# Reading a minibinder interface on Sm D2

The target is small nuclear ribonucleoprotein Sm D2, a core component of spliceosomal particles.

Target sequence: MSLLNKPKSEMTPEELQKREEEEFNTGPLSVLTQSVKNNTQVLINCRNNKKLLGRVKAFDRHCNMVLENVKEMWTEVPKSGKGKKKSKPVNKDRYISKMFLRRDSVIMVLRNPLIAGK

Starting minibinder, 69 residues: DDEEVKEFVKRLLSFNFSEERKKEIRKIDFSSIFKEFPPDPESLRADEGSPWILVKNKNGDDIMFLREN

Backbone model:
């Protein structure tokens, strides 16, 4: 060990790419990587009590993402002339073919929605 | 069971989430999510320098929480 190595300055382009792949495959972002690679769905709990079920088309290190084939789900309480908030909540959904999701809207991401779906 | 889920939520919220984000996390129906496959408490981790908390349920499904806003 006669010299100190500088891993970043001494990495080839191949080594940098391999390190990046390892970070995305084994790190916390692997949930999103699996959705992209396997074309599988994730369930995302967002701010404002909304849930998104869809596939991740692309994402970055900050968890900003492009989603496809999204089912957006939420609940609403119908207003009534007799009083406020007495009605039973109603489940709503809509389809979004493609959307951009900012990271600050993301609370939780679940891979394998079978246990979250109902 | 409910006590296992409550302990999981307690451990999860011990991470440095903002108070606004903790409020949103408390809204999540973890009992429903973990009904068949409870969380594995030993899998709960926050990697150094990462804004993520990662956990697995007993079925091996990955769950991630974003702690920074």
């Amino acid at each position: 060990m006669s010299l100190l190595n500088k891993p970043k300055s001494e990495m080839t382009p191949e080594e940098l790419q391999k390190r990046e792949e390892e970070e995305f495959n084994t790190g916390p972002l692997s949930v999103l990587t699996q959705s992209v690679k396997n074309n599988t769905q994730v369930l995302i709990n967002c701010r404002n009590n909304k849930k998104l079920l869809g596939r991740v088309k692309a994402f970055d290190r900050h968890c900003n993402m492009v989603l496809e084939n999204v089912k957006e789900m939420w609940t609403e309480v119908p207003k009534s002339g007799k009083g406020k908030k007495k009605s039973k909540p109603v489940n709503k959904d809509r389809y979004i073919s493609k959307m951009f999701l900012r990271r600050d809207s993301v609370i939780m991401v679940l891979r394998n929605p079978l246990i979250a779906g109902k | 069971d409910d006590e296992e889920v409550k302990e999981f939520v307690k451990r999860l919220l011990s991470f440095n989430f903002s108070e606004e984000r903790k409020k949103e996390i408390r809204k999540i129906d973890f009992s429903s999510i973990f009904k068949e496959f409870p969380p594995d408490p030993e899998s709960l981790r926050a990697d150094e320098g990462s804004p993520w908390i990662l956990v697995k349920n007993k079925n091996g499904d990955d769950i991630m929480f974003l702690r920074e806003n």

The binder lays its third strand alongside a target strand, with Met64 and Leu66 making backbone hydrogen bonds to target Val109 and Ile107. Binder Ile28, Ile33, Ile63 and Phe65 gather around target Met108, while Trp52 and Leu54, on the second strand, cover target Pro28. The binder's second helix lies by target Arg47 and Ile107.

All structures are computed, and each change in binding is a model's prediction about the interface, not a measurement. Substitutions are always in the binder and are made on the reference, the best design so far.

## Design 1

We begin with p.Arg21Phe/p.Asp62Gln/p.Leu66Met. Binder Arg21 hydrogen-bonds to the target Val106 backbone and lies against Ile107, near the like-charged Arg47. Binder Asp62 grazes target Ser30, Val31 and residues 109–111, and Leu66 rests against target Arg103.

Predicted binding is weaker. The model cannot place this binder reliably, so there are no new contacts to interpret.

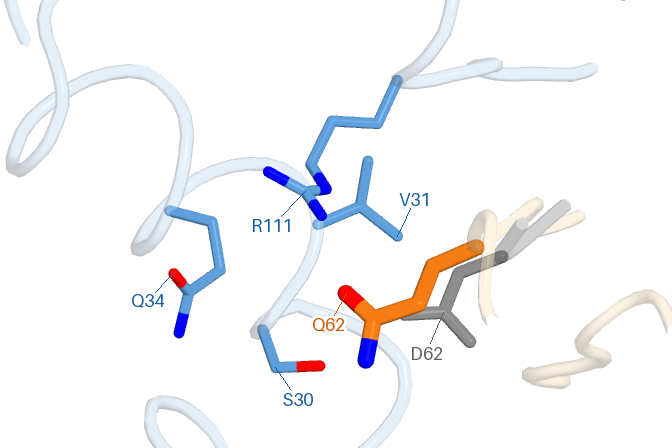
The p.Asp62Gln site near target Ser30, Val31 and Arg111, with the old side chain gray, the new one orange and target residues blue. Here and below, any dashes link polar atoms that lie close in one sampled model; the text goes by what most predictions agree on, which may be fewer bonds.

## Design 2

Next, p.Arg21Glu/p.Asp62Ser/p.Ile63Leu revisits two of those positions and alters Ile63, which contacts target Met108 and Leu110.

Computed binding goes down, again with an uncertain placement. Both designs replace binder Arg21 and Asp62, but neither separates their effects.

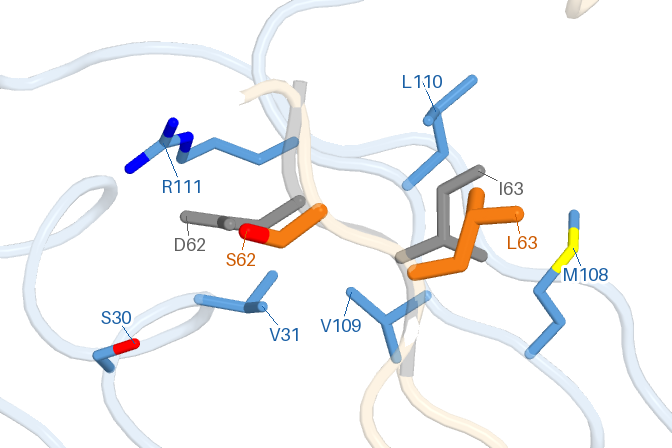
The p.Asp62Ser/p.Ile63Leu sites with target Val31, Met108, Leu110 and Arg111.

## Design 3

In p.Asn16Tyr/p.Asp47Glu/p.Asp62Glu, loop residue Asn16 has no lasting target contact, first-strand Asp47 only brushes target Pro28, and Asp62 sits loosely by target Arg111.

The combination is predicted to stabilize the complex and becomes the reference. Binder Glu62 now pairs its backbone with target Arg111, while Tyr16 and Glu47 add no contacts. Binder Glu36 and Phe37 reach target Ile115 and Asn112, and Arg21 bonds to the target Arg103 backbone. Longer strand pairing is a plausible explanation, though no substitution is isolated.

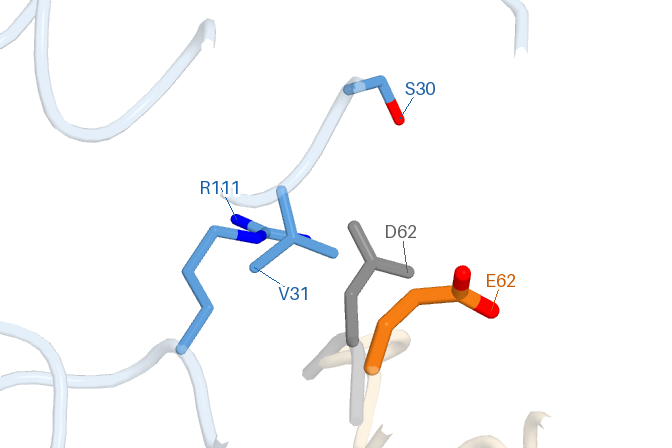
The p.Asp62Glu site beside target Ser30, Val31 and Arg111.

## Design 4

The single substitution p.Asp61Gly removes a third-strand side chain from a residue that hydrogen-bonds to target Asn112.

Predicted affinity rises, and Gly61 is carried forward. It only skims target Arg111, Asn112 and Pro113, and binder Glu36 leaves target Ile115, but binder Glu62 gains a salt bridge to target Arg111. Glycine probably gives the strand room or flexibility to settle, which seems worth more than the lost hydrogen bond.

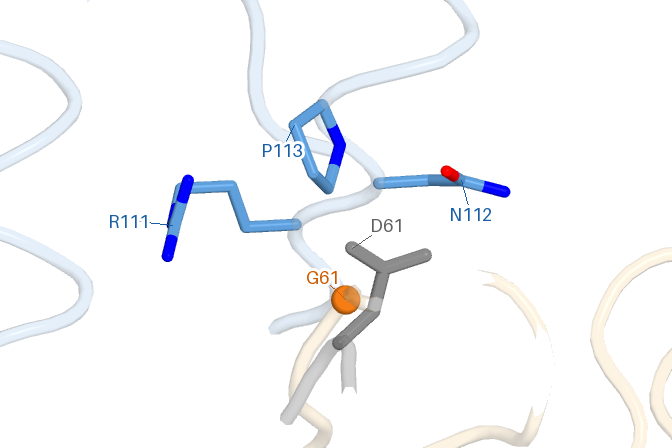
The p.Asp61Gly site with target Arg111, Asn112 and Pro113.

## Design 5

With p.Leu44Val, a loop residue that makes no persistent target contact becomes shorter and β-branched.

The result is a predicted loss. Val44 also stays off the target, while binder Phe37 loses target Ile115. The effect is presumably indirect, and the contacts do not reveal its route.

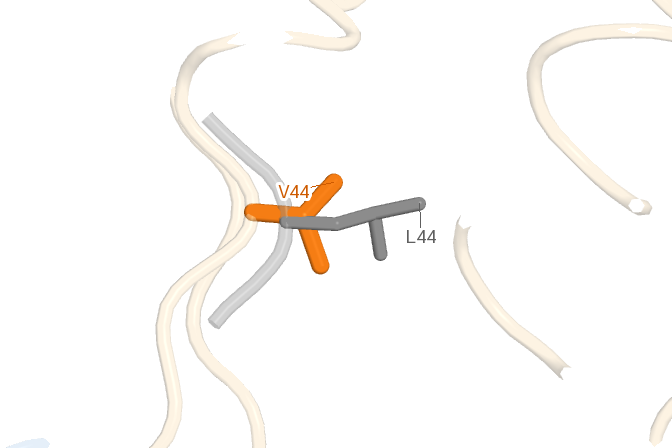
The p.Leu44Val site, with no target residue close enough to draw.

## Design 6

The set p.Glu47Asp/p.Gly61Phe/p.Glu68Asp changes three lightly engaged residues. Glu47 brushes target Gly27 and Pro28, Gly61 target residues 111–113, and Glu68 target Arg103.

Computed binding goes down sharply. Neither aspartate holds a contact. Binder Phe61 leans on target Leu110, while Phe37 loses target Asn112. The new ring may crowd this corner, consistent with glycine's advantage over aspartate, but the shortened acids could contribute too.

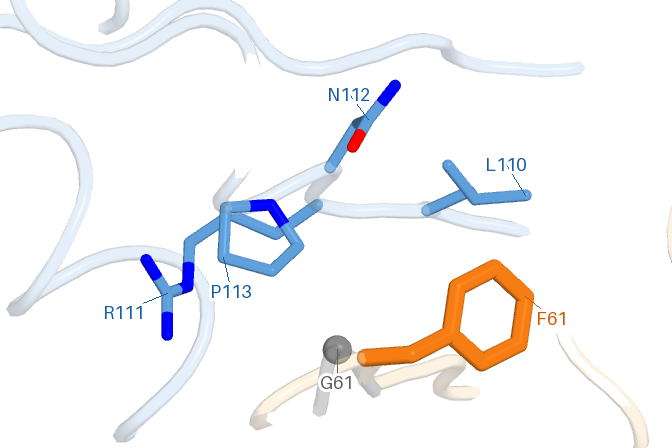
The p.Gly61Phe site with target Leu110, Arg111, Asn112 and Pro113.

## Design 7

Here the substitutions are p.Glu24Pro/p.Phe37Val/p.Asn59Asp. Helical Glu24 lies against target Ile107. In the binder's loops, Phe37 contacts target Leu110, Asn112 and Ile115, and Asn59 meets target Leu114.

Predicted binding is much weaker, and no dependable arrangement emerges. Proline could disrupt the helix, and valine offers far less surface than phenylalanine; either might matter.

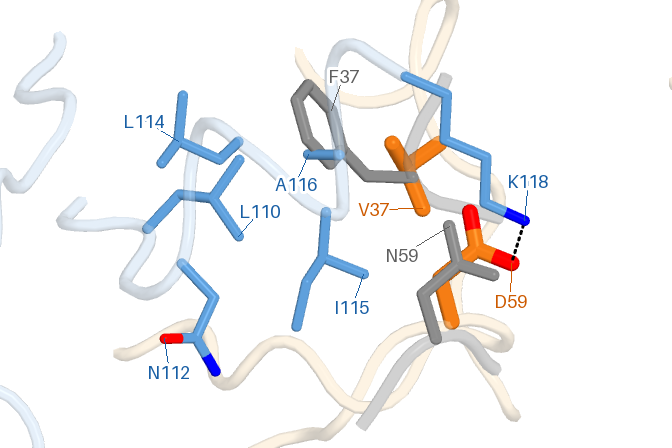
The p.Phe37Val/p.Asn59Asp sites with target Leu110, Asn112, Leu114 and Ile115.

## Design 8

In p.Glu24Thr/p.Phe65Leu/p.Glu68Ala, the outgoing residues contact target Ile107, Met108 and, faintly, Arg103, respectively.

A large predicted loss follows. Binder Leu65 still meets target Met108, but Thr24 and Ala68 disengage, and Leu66 loses target Arg103. Three smaller side chains probably leave the interface underfilled.

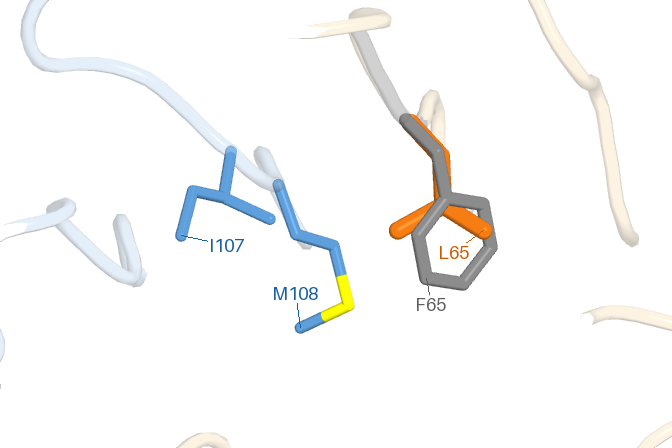
The p.Phe65Leu site with target Ile107 and Met108.

## Design 9

Now consider p.Glu47Phe/p.Glu48Pro/p.Leu66Asn. Glu47 skims target Gly27 and Pro28, and loop residue Glu48 has no settled partner. Leu66 contacts target Arg103 and Val106 while pairing with Ile107.

Predicted affinity rises, making this the reference. Binder Phe47 covers target Leu4, Gly27 and Pro28. Binder Pro48 contacts target Asn5 and Lys6, and its backbone bonds to target Arg19. Binder Asn66 keeps the strand pairing and hydrogen-bonds to the backbones of target Arg103 and Val106.

Nearby, binder Trp52 reaches those same two residues and Glu24 forms a salt bridge with target Arg47, although binder Arg21 loses target Val106 and Phe37 loses target Ile115. The gain may reflect both new nonpolar coverage and an amide suited to exposed backbone groups.

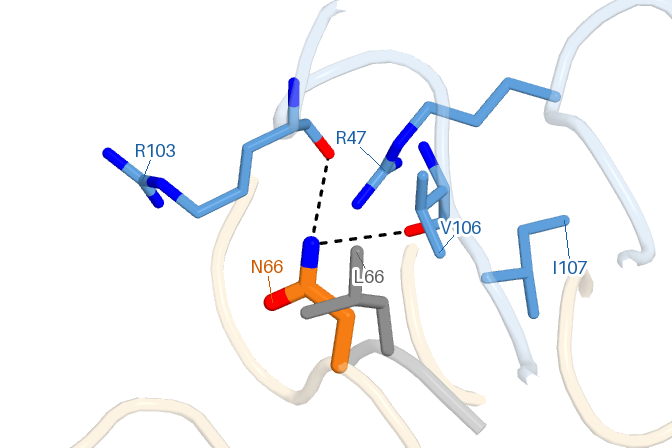
The p.Leu66Asn site with target Arg47, Arg103, Val106 and Ile107.

## Design 10

Three aromatics enter with p.Phe37Tyr/p.Glu62Tyr/p.Asn66Phe. Phe37 contacts target Leu110 and Asn112, Glu62 engages target Val31 and Arg111, and Asn66 bonds to the target backbone.

This is predicted to destabilize the complex. Binder Tyr37 adds target Ile115, and Phe66 lies against target Cys63, Arg103 and Val106. Strand pairing survives, but the salt bridges of binder positions 24 and 62 vanish, as do Asn66's side-chain bonds and Trp52's newer contacts. Added packing, and new bonds from binder Arg21, apparently fail to compensate.

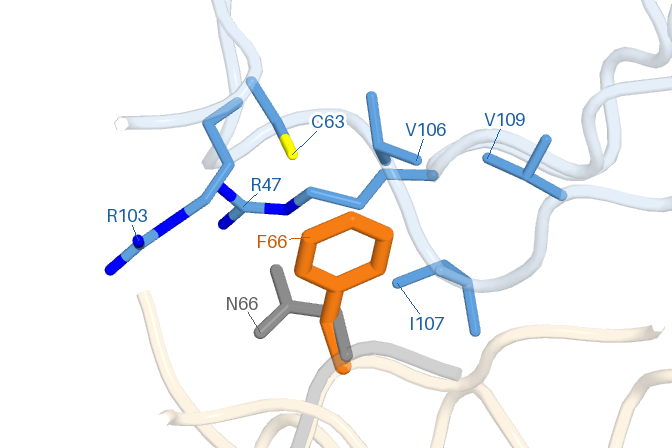
The p.Asn66Phe site with target Cys63, Arg103, Val106 and Ile107.

## Design 11

The substitutions p.Glu24Gln/p.Phe37Asn/p.Phe65Trp affect the salt bridge to target Arg47, the ring against target Leu110 and Asn112, and the ring against target Met108.

Computed binding goes down. Binder Gln24 and Asn37 merely graze target Arg47 and Asn112, respectively. Binder Trp65 keeps target Met108, but Ile28 loses it and Glu62 leaves target Val31. Lost charge, lost nonpolar surface and crowding by tryptophan are all plausible causes.

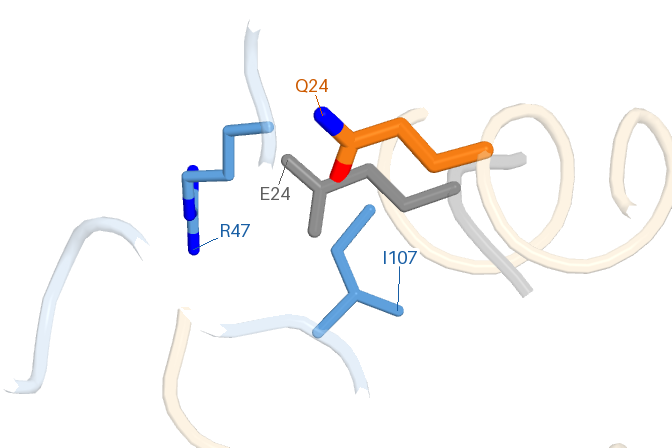
The p.Glu24Gln site with target Arg47 and Ile107.

## Design 12

In p.Lys27Gln/p.Phe47Met/p.Asn66Ser, helical Lys27 just reaches target Asn49, Phe47 spans target Leu4, Gly27 and Pro28, and Asn66 bonds to target Arg103 and Val106.

Predicted affinity falls steeply. Binder Gln27 behaves like the lysine, but Met47 keeps only target Leu4. Binder Ser66 retains strand pairing without the extra hydrogen bonds, and Trp52 loses target Arg103. Serine is probably too short to replace the amide, and methionine too slender to replace the ring.

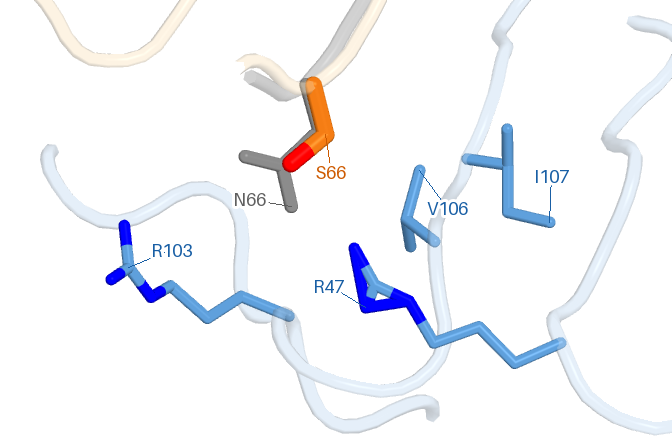
The p.Asn66Ser site with target Arg103, Val106 and Ile107.

## Design 13

Alone, p.Asn59Gln lengthens the loop side chain that rests against target Leu114.

Predicted binding is essentially unchanged, so the reference stays. Gln59 keeps the same contact, suggesting that this edge accommodates either amide.

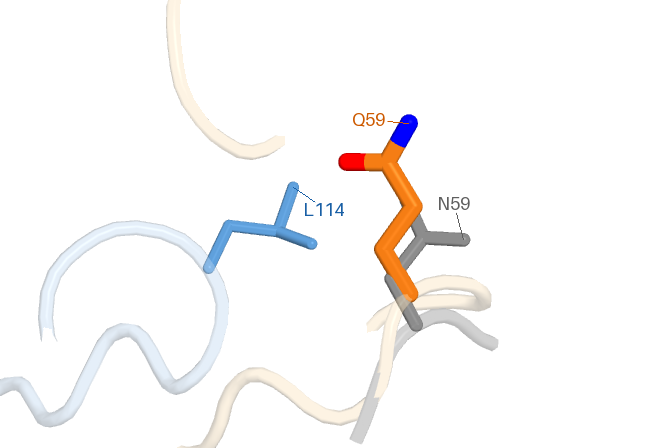
The p.Asn59Gln site beside target Leu114.

## Design 14

With p.Glu24Met/p.Phe37Ser/p.Phe47Ala, three separate sites change: Glu24 at target Arg47 and Ile107, Phe37 at target Leu110 and Asn112, and Phe47 at target Leu4, Gly27 and Pro28.

The predicted loss is large, and the binder shifts on the target. Met24 and Ser37 hold no contacts, while Ala47 retains only target Pro28. Weakening several anchors together likely lets the binder slide.

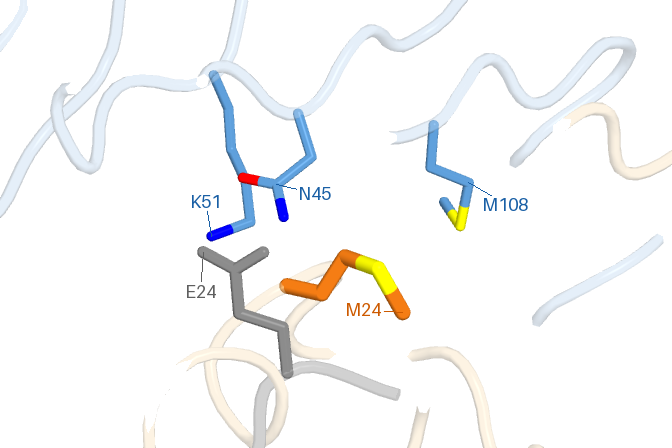
The p.Glu24Met site with target Asn45, Lys51 and Met108, the old binder overlaid on the new pose.

## Design 15

Next comes p.Arg45Leu/p.Phe65Arg/p.Glu68Asp. First-strand Arg45 brushes target Leu4, and Phe65 contacts target Met108. In the current reference, Glu68 forms a salt bridge with target Arg103 and bonds through its backbone to target Arg47.

Computed binding drops heavily, and the model finds no convincing placement. A charge introduced into the nonpolar cluster around target Met108 is a likely, though unisolated, cause.

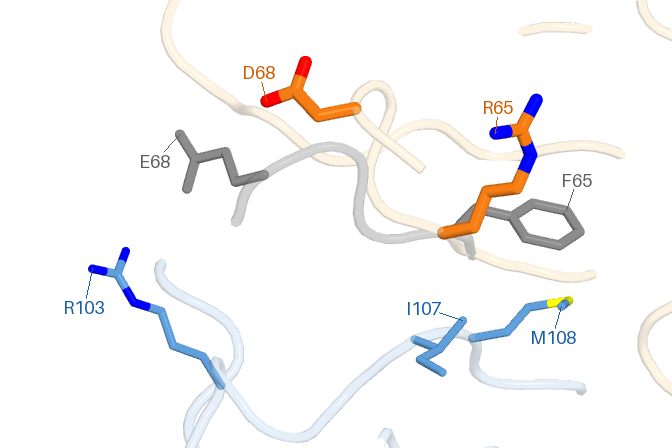
The p.Phe65Arg/p.Glu68Asp sites with target Arg103, Ile107 and Met108.

## Design 16

The set p.Ser50Val/p.Leu54Ile/p.Ile63Val places β-branched residues at three positions. Loop residue Ser50 skims target Arg19, Glu23 and Pro28; Leu54 contacts target Pro28, and Ile63 target Met108 and Leu110.

Predicted binding is weaker. Binder Val50 now sits against target Pro28, and Ile54 and Val63 keep their partners. Binder Arg21 regains target Val106, but Glu24 loses target Arg47 and Met64 loses target Leu32. Small shape changes may be unsettling contacts farther away.

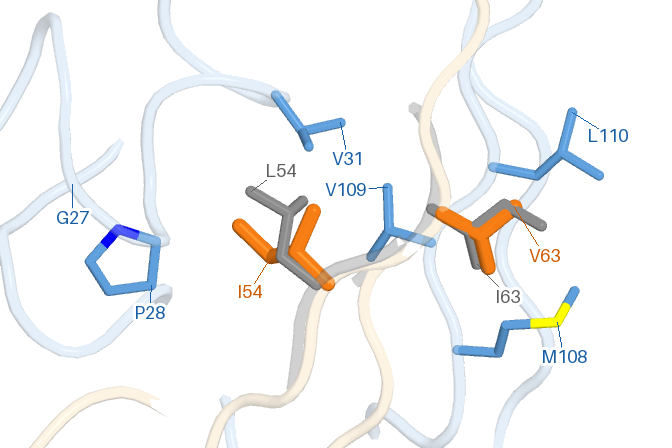
The p.Ile63Val/p.Leu54Ile sites with target Pro28, Val31, Met108 and Leu110.

## Design 17

In p.Phe37Tyr/p.Glu62Tyr/p.Phe65Tyr, tyrosine replaces the rings facing target Leu110 and Met108, along with the glutamate bound to target Arg111.

This is predicted to destabilize the complex severely. Binder Tyr62 keeps target Val31 but loses both the salt bridge and backbone pairing with Arg111. Binder Tyr37 trades target Asn112 for Pro113, Tyr65 stays on target Met108, and Trp52 loses target Arg103. The strand's end appears to loosen, and a hydroxyl may sit poorly in the Met108 cluster.

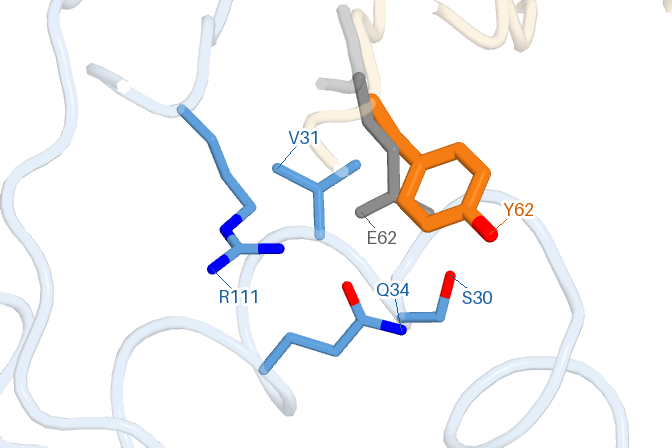
The p.Glu62Tyr site with target Ser30, Val31, Gln34 and Arg111.

## Design 18

The substitutions p.Pro48Glu/p.Ile63Met/p.Glu68Arg replace Pro48 at target Asn5, Lys6 and Arg19, Ile63 at target Met108 and Leu110, and Glu68 at target Arg47 and Arg103.

Predicted affinity holds about level, and the reference is retained. Binder Glu48 and Arg68 disengage, and Met63 keeps only target Leu110. Meanwhile binder Ile25 gains target Ile107, and Arg45 bonds to the target Thr26 backbone. These gains may offset the losses, or the lost contacts may contribute little.

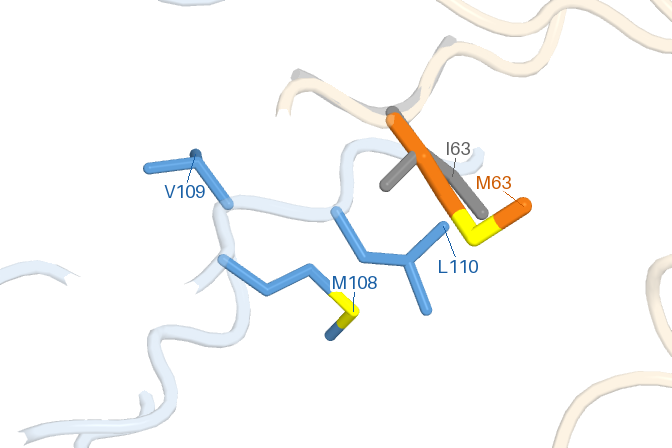
The p.Ile63Met site with target Met108, Val109 and Leu110.

## What Sm D2 asks of a binder

Design 9 is the best overall, with a confidently modelled interface and far stronger predicted binding than the start. It carries p.Asn16Tyr/p.Asp47Phe/p.Glu48Pro/p.Asp61Gly/p.Asp62Glu/p.Leu66Asn.

Final sequence: DDEEVKEFVKRLLSFYFSEERKKEIRKIDFSSIFKEFPPDPESLRAFPGSPWILVKNKNGGEIMFNREN

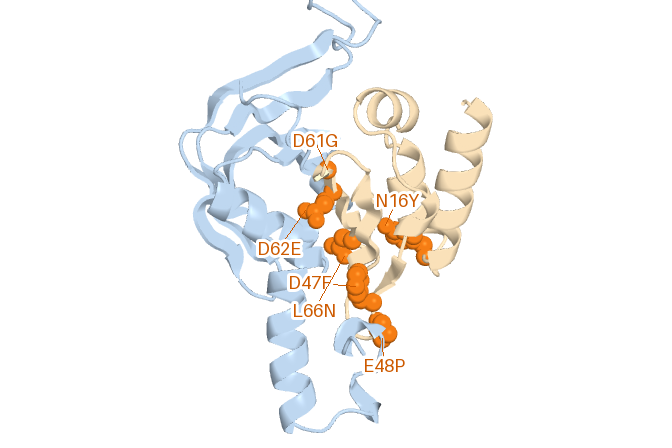
The final complex, with the target pale blue, the binder pale orange and side chains differing from the start shown as orange spheres.

The predictions favor a binder strand paired with target Ile107, Val109 and Arg111 through positions 66, 64 and 62. Asn66 supplies extra bonds to the target backbone, Glu62 complements target Arg111, and glycine is preferred at binder position 61. That glycine is the only improvement isolated; the other preferences are inferred mainly from combined substitutions.

Around this strand, the predictions favor nonpolar coverage: binder Ile28, Ile33, Ile63 and Phe65 at target Met108, Phe37 at target Leu110, and Phe47, Trp52, Leu54 and Met64 around target Pro28. An acid at binder position 24 suits target Arg47. Binder positions 48, 59 and 68 appear more forgiving.

They disfavor bulk at binder position 61, tyrosine at 62, and swapping Asn66 for serine or phenylalanine. Every design replacing Glu24, Phe37, Phe47 or Phe65 has weaker predicted binding, and even Leu44, away from the interface, seems better left intact.